Designing a nanobody against a DUF4292 domain-containing protein

The target is a DUF4292 domain-containing protein from Bacteroidota, or possibly one domain of it: MEKSFTFLFLLPFFLFACQPASSEKAANGEEPETAEANPAAKGFNAAESDERAISIADSVMQAMGGRKAWDNIRLLQWDFFGRRTLLWDKFTGDVRIEIPADSSVYIVNINTLSGMAREGGRVVENPDTLRARIQRANSIWINDSYWLAMPFKLKDSGVALKYLGKDTTQAGAPAYVLQLTFQEVGDTPENKYHVYVDAATYLVRQWAYFAKASDQEPAFVTPWDDYQQYGKILLSGNRGKRELANIKVLEKVPEGAFVSLGVLLSE

The starting binder is a nanobody of 115 residues: EVQLVESGGGLVQTGDSLRLSCAASGSIVSRFETAWFRQAPGKQRELVARVDSYGSTFYADFAKVRFTISRDTAKQTVYLQMSSLRPEDTAVYYCAVDIPGIDYWGQGTQVTVSS

Structure prediction before any mutation:
Amino acid sequence: MEKSFTFLFLLPFFLFACQPASSEKAANGEEPETAEANPAAKGFNAAESDERAISIADSVMQAMGGRKAWDNIRLLQWDFFGRRTLLWDKFTGDVRIEIPADSSVYIVNINTLSGMAREGGRVVENPDTLRARIQRANSIWINDSYWLAMPFKLKDSGVALKYLGKDTTQAGAPAYVLQLTFQEVGDTPENKYHVYVDAATYLVRQWAYFAKASDQEPAFVTPWDDYQQYGKILLSGNRGKRELANIKVLEKVPEGAFVSLGVLLSE
Amino acid sequence: EVQLVESGGGLVQTGDSLRLSCAASGSIVSRFETAWFRQAPGKQRELVARVDSYGSTFYADFAKVRFTISRDTAKQTVYLQMSSLRPEDTAVYYCAVDIPGIDYWGQGTQVTVSS
């Protein structure tokens, strides 16, 4: 329900100096722009999440370009740490993964967990082996896409958000710290992230991964730096000593990308 | 901090067998993909074998017949059983683990196969 009460816009005349032109903007009668909605996924754990953490997550989405802009991106391509090249079709769930070091190409649909694979230069034909490779490819996509897109996924299914307070990144930036935990970890929901959100910009600037929530030290900490614009969204490629390189947003599926096991992306 | 310690290397003769071990800290072996790589003098490091967190294995062509990767998740240890060793297998052998996209490496163990 949008209620605009600018009915007092009026003034005539003649009368006159009671309507200061410059103070009209200070008059608070102007409606603010509505904030863009950022609805949580169905399985988001709102019950175990802090309201302030959710508010910060919504600000992160806005800083990254907004929920509508993210939902309208179809194809993301990137090189992960010099190890893999991924192409992800967000609209269909099709993912292509190329791993030059072992001459592997995987094509998987992340919704159906079906696909095809070439490994060591040979097409995987044994059904049990193929199922294992599709599972591995899905796990790679889960990991590698989280390194790229985590700021857009803070309210995804299975996530619980806690606000841990203010802190300073290793680079010295003031930040709000969010704890991310995941309920979809079967009988051991043990891992977590601490995500450092820049207090001035609301861009994620750093994260820490804990392999067990009880660990006193994270398994890794990396920055999230060098944000660049891709269409209407921002993406960060810098993780300190490592990078997500050759980041692309595509409008059209490259020919053969989800049907051919030949190398297409990492030439 | 992730720690990987290889052992079991040494000097052997052509045709011998060796078993390499990699002891990992924490619950690394049961939760993450682990692998053996090797690097001969003057050559690039190359994959020998890997085992994913579900226990599924992959072998490089040169290793497929003669080498076996295995793990003991109770001991958090990964093994490389090497048989029918040849001089071409002379290399430093490294254990590696992939912890959400970041690879960690042991310091390596030397295997030398004499003619």

The target site is rich in arginine, with R83 and R84 on a strand, R133 and R136 on a helix, and R122 and R242 in loops. It also offers acidic D102 and E119 and aromatic W147, Y209 and F220. Numbering runs sequentially along each chain rather than following an antibody scheme.

All structures and effects on binding here are a model's plausible guesses, not measurements. Each candidate makes changes to the incumbent, the best binder so far.

What comes of F to I at position 58 with I to S at position 99? The candidate is predicted to bind worse, so the starting design stays. In the binder's CDR2 loop, position 58 stops resting against target E119. In CDR3, serine gives up packing with target Y209, and its backbone hydrogen bonds to target K241 in a different pose.

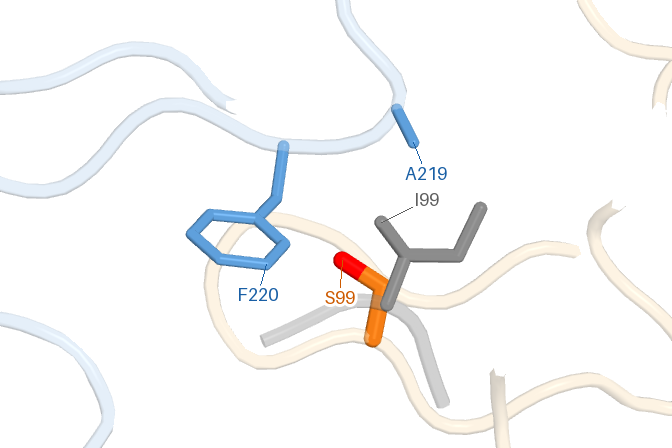
I to S at position 99 near target A219 and F220, with the old binder laid onto the new pose, the old side chain gray, the new one orange and target residues blue. Only one of the repeated predictions is pictured each time, with dashes for its possible hydrogen bonds; the text follows the consensus of the predictions, so the two can differ.

How about F to V at position 58 with D to E at position 98? Predicted binding is much weaker. In the incumbent, F58 lies against target E119 and D98 forms salt bridges with target R83 and R84. Glutamate keeps the charge on a longer arm, but the model cannot place this candidate reliably, so its contacts are unknown.

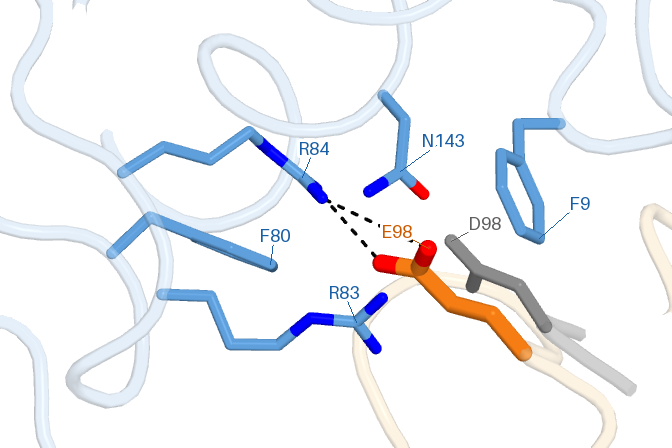
D to E at position 98, with target F80, R83, R84 and N143.

What do S to W at position 56 and Y to Q at position 104 do? They are predicted to be very harmful. The original serine hydrogen bonds to target R133, and the tyrosine to the backbone of target A219. Such different shapes may disrupt both bonds, though no trustworthy pose emerges to show it.

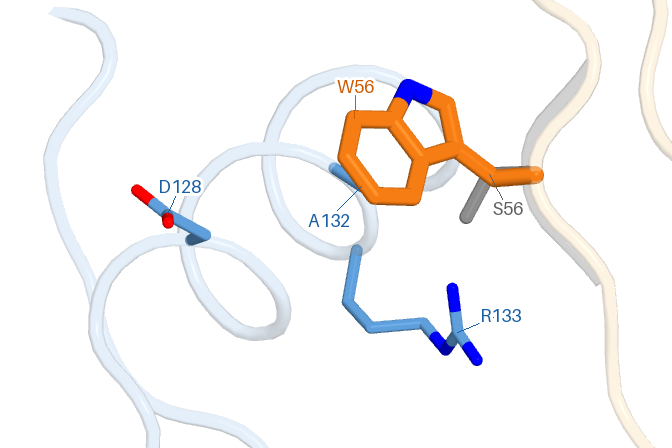
S to W at position 56, laid onto the earlier design's pose, with target D128, A132 and R133.

How does S to L at position 56 fare with F to W at position 58? This candidate is far less likely to bind, by the model, and its placement is uncertain. Leucine lacks the hydroxyl that serine offers target R133, while tryptophan may fit poorly where phenylalanine meets target E119.

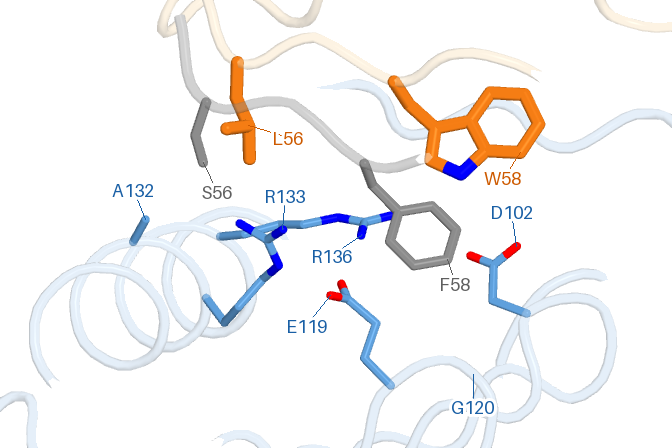
S to L at position 56 and F to W at position 58, with target E119, R133 and R136.

What follows from S to R at position 53 and D to E at position 103? The candidate is predicted to bind better and becomes the incumbent. Position 53, previously without a stable contact, now grazes target S139. Position 103 trades a salt bridge with target R242 for a salt bridge and packing with target R83. Glutamate's extra reach may explain the gain, but neither change is tested alone.

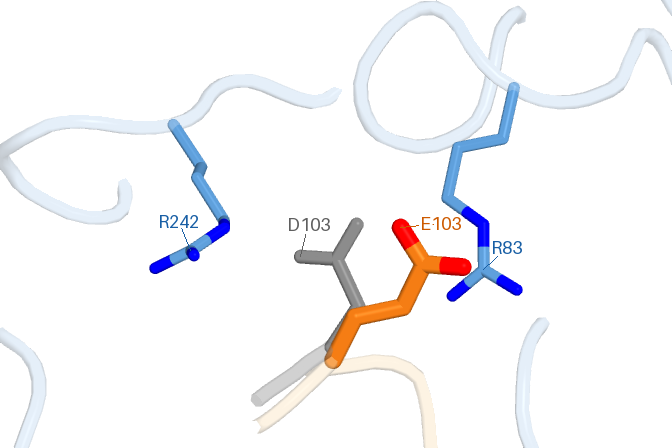
D to E at position 103, with target R83 and R242.

What about D to Y at position 52 with F to Y at position 58? Predicted binding is weaker, and neither change is kept. Binder Y52 lies against target R133 and R136, where aspartate only brushes target A132 and R136, and Y58 still meets target E119. Binder R50 escapes the like charge of target R133 but loses its packing with target R136, so Y52 may be competing for that surface.

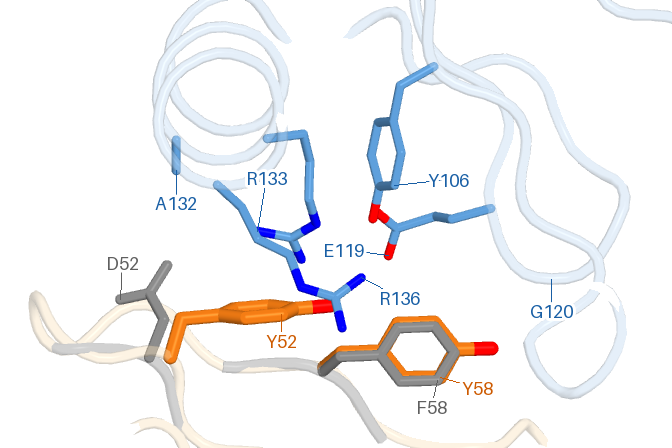
D to Y at position 52 and F to Y at position 58, with target E119, R133 and R136.

How does the binder take R to K at position 50 and I to F at position 102? It is predicted to bind much worse, with no dependable pose. The incumbent's R50 pairs with target D102 and E119, and its I102 nestles against target W147, F220 and R242. Lysine may not span both acids as arginine's broad tip does, and a rigid ring may not fit isoleucine's space.

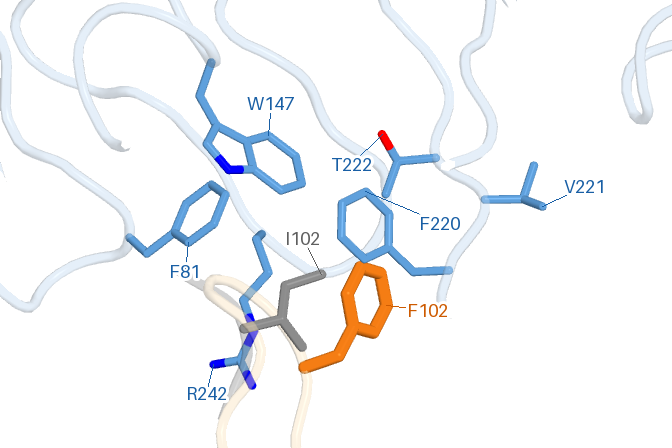
I to F at position 102, with target F81, W147, F220 and R242.

What is the effect of I to V at position 28 and V to I at position 29? The swap is predicted to be helpful, and it joins the incumbent. Neither CDR1 position has a lasting target contact before or after. Nearby, binder R31 gains packing with target A211, while binder S27 loses a hydrogen bond to target K212. The loop may settle differently, but the contacts do not clearly explain the gain.

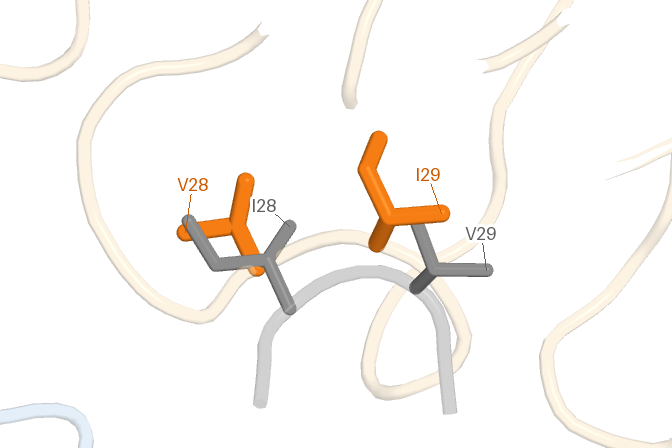
I to V at position 28 and V to I at position 29, with no target residue close enough to draw.

What happens with D to L at position 98 and I to V at position 99? Predicted binding is far weaker. Valine still touches target Y209, but leucine exchanges the salt bridges to target R83 and R84 for contact with target F7, L8 and F9. The pose shifts, and binder R31 and F32 stop packing against target A211. The new hydrophobic contact apparently cannot repay these losses.

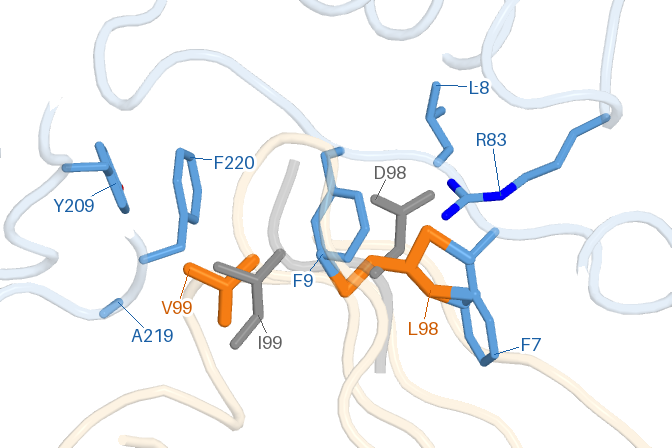
D to L at position 98 and I to V at position 99, with target F7, L8, F9, R83 and Y209.

And E to L at position 33 with R to Y at position 50? The pair is predicted to be very harmful. Position 33 loses its salt bridge to target R136 and meets target L8 and F9 in a shifted pose. Position 50 loses its bridges to target D102 and E119, only skimming target E119, R133 and R136. This region seems to favor complementary charges.

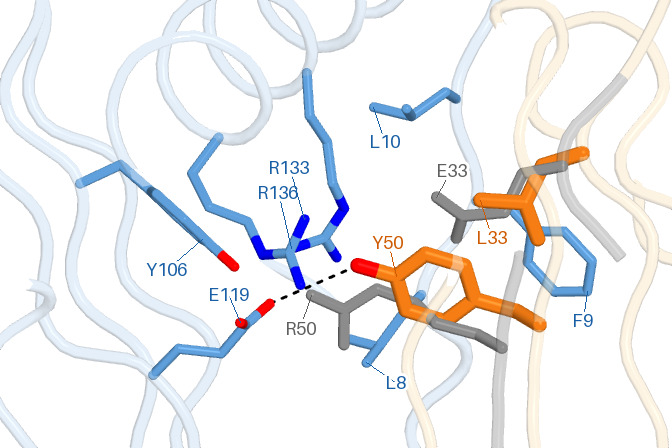
E to L at position 33 and R to Y at position 50, with target L8, F9, E119 and R136.

Where do F to L at position 58 and G to S at position 101 lead? By the model, the candidate is much less likely to bind. Leucine only brushes target E119 and R133, whereas phenylalanine rests against E119. Serine keeps glycine's backbone bond to target R83, adding packing with target F80 and F81 and hydrogen bonds to target R84, N143 and D144. Those additions may reflect crowding, or losing the ring at 58 may outweigh them.

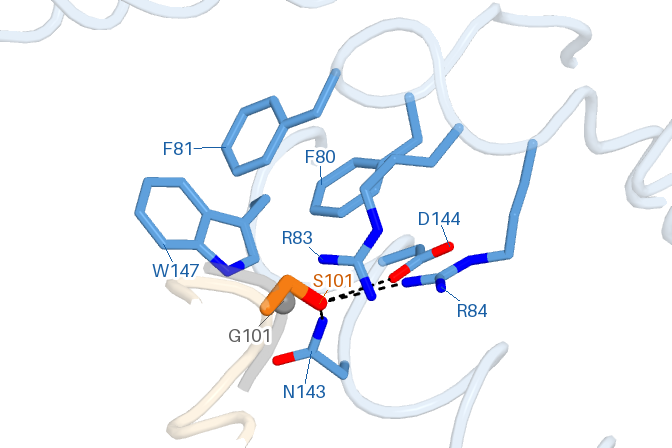
G to S at position 101, with target F80, F81, R83, R84, N143 and D144.

What results from R to T at position 31 and Y to D at position 104? The candidate is predicted to bind worse. The old side chains hydrogen bond to the target backbone at A211 and A219 respectively. Their replacements hold no steady contact, presumably for lack of reach, and binder I99 also loses its packing with target Y209.

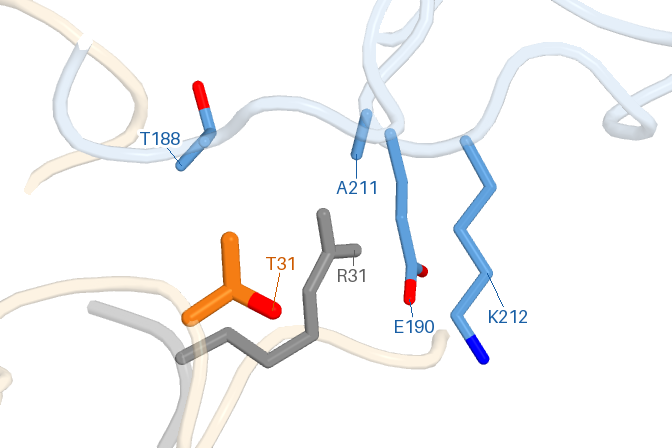
R to T at position 31, with target E190, A211 and K212.

How do R to V at position 31 and D to Q at position 98 compare with the incumbent? Predicted binding is much weaker. Position 31 leaves target A211 for target T188, and neutral glutamine offers a hydrogen bond to target R84 in place of salt bridges to R83 and R84. New packing of binder F32 with target Y209 and binder P100 with target F220 does not appear to compensate.

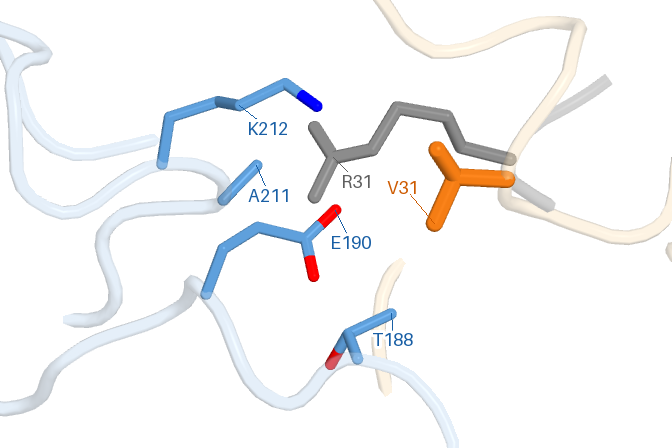
R to V at position 31, with target T188, E190 and A211.

What of E to Q at position 33 with I to Y at position 99? This candidate is predicted to bind far worse. At 33, the salt bridge to target R136 becomes a hydrogen bond. Tyrosine keeps contact with target Y209 and reaches target A219, but binder Y104 loses its bond there and binder F32 leaves target A211. Lost charge or crowding may outweigh the contacts that binder R50 and P100 gain.

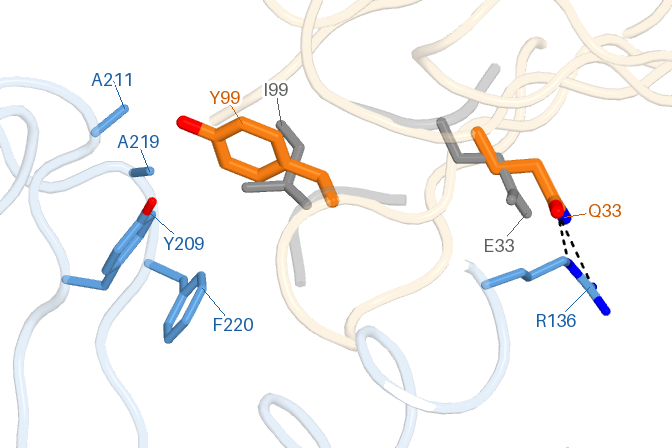
E to Q at position 33 and I to Y at position 99, with target R136, Y209 and A219.

What does the model make of R to D at position 50 and E to W at position 103? It finds the candidate far less likely to bind and settles on no convincing pose. Aspartate would face target D102 and E119 with a repelling charge where arginine forms salt bridges. Tryptophan cannot replace glutamate's ionic pairing with target R83.

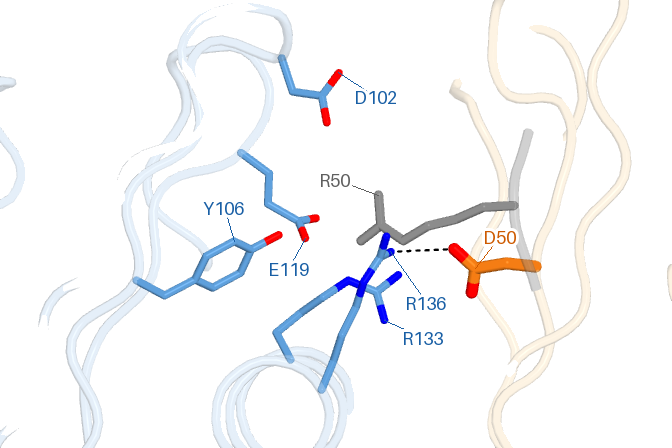
R to D at position 50, with target D102, E119, R133 and R136.

How do D to E at position 98 and G to Y at position 101 turn out? They are predicted to be very harmful, although glutamate retains the salt bridges to target R83 and R84. Tyrosine presses against target F80, R84, I140 and N143 without glycine's backbone bond to R83, and binder R31 and F32 lose packing with target A211. The added bulk may push the loops out of place.

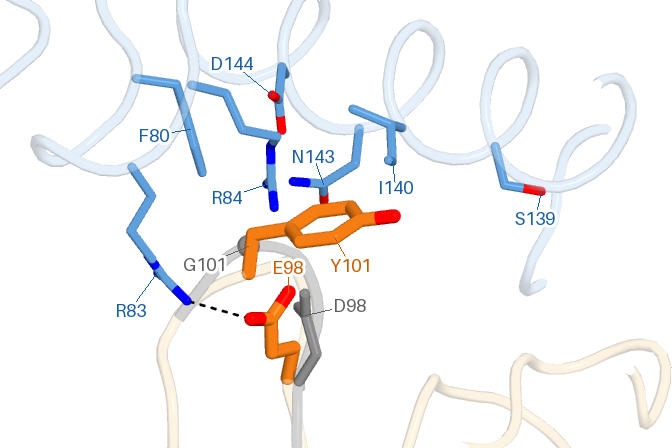
D to E at position 98 and G to Y at position 101, with target F80, R83, R84, I140 and N143.

What comes of Y to F at position 54 with P to A at position 100? Predicted binding is much stronger, and both changes are kept. Phenylalanine preserves packing with target Q135 and adds target S139. Alanine retains the backbone bond to target W147 and contact with target Y209, gaining packing with target F220 and a backbone bond to target N143. Unlike proline, alanine has a backbone NH to donate, which may explain that bond, though either change could drive the gain.

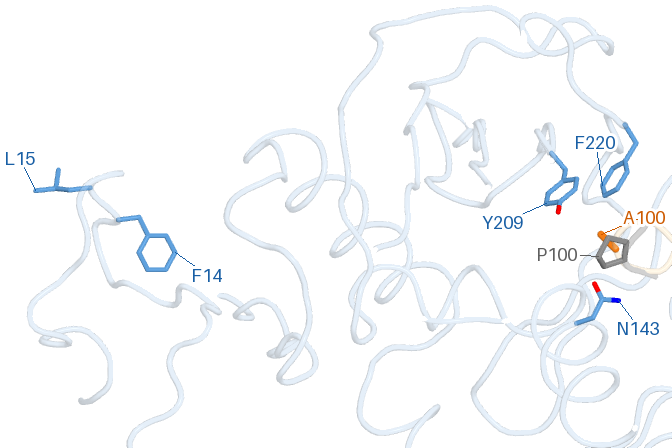
P to A at position 100, with target N143, Y209 and F220.

The best design overall carries V28, I29, R53, F54, A100 and E103. It has a confidently modelled interface and is predicted to bind far better than the start.

Its sequence is: EVQLVESGGGLVQTGDSLRLSCAASGSVISRFETAWFRQAPGKQRELVARVDRFGSTFYADFAKVRFTISRDTAKQTVYLQMSSLRPEDTAVYYCAVDIAGIEYWGQGTQVTVSS

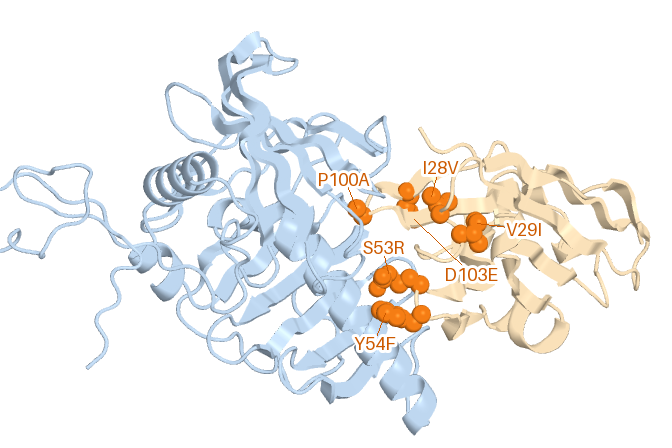
The whole final complex, with the target pale blue, the binder pale orange and side chains that differ from the start as orange spheres.

So what does this target want from a binder? The predictions favor matched charges: acids at binder positions 33, 98 and 103 facing target R136 and R83, and arginine at 50 facing target D102 and E119. In CDR3 they favor aspartate at 98, glutamate at 103, isoleucines at 99 and 102 against the target's aromatic residues, and small alanine and glycine at 100 and 101, whose backbones form hydrogen bonds. Elsewhere on the binder, they favor phenylalanines at 54 and 58 for packing, and R31, S56 and Y104 for hydrogen bonds.

Because changes come in pairs, each preference is an inference. The predictions argue against neutralizing or reversing the paired charges, enlarging binder positions 56 or 101, shortening 31 or 104, and replacing F58 or I99, even when a replacement makes new contacts.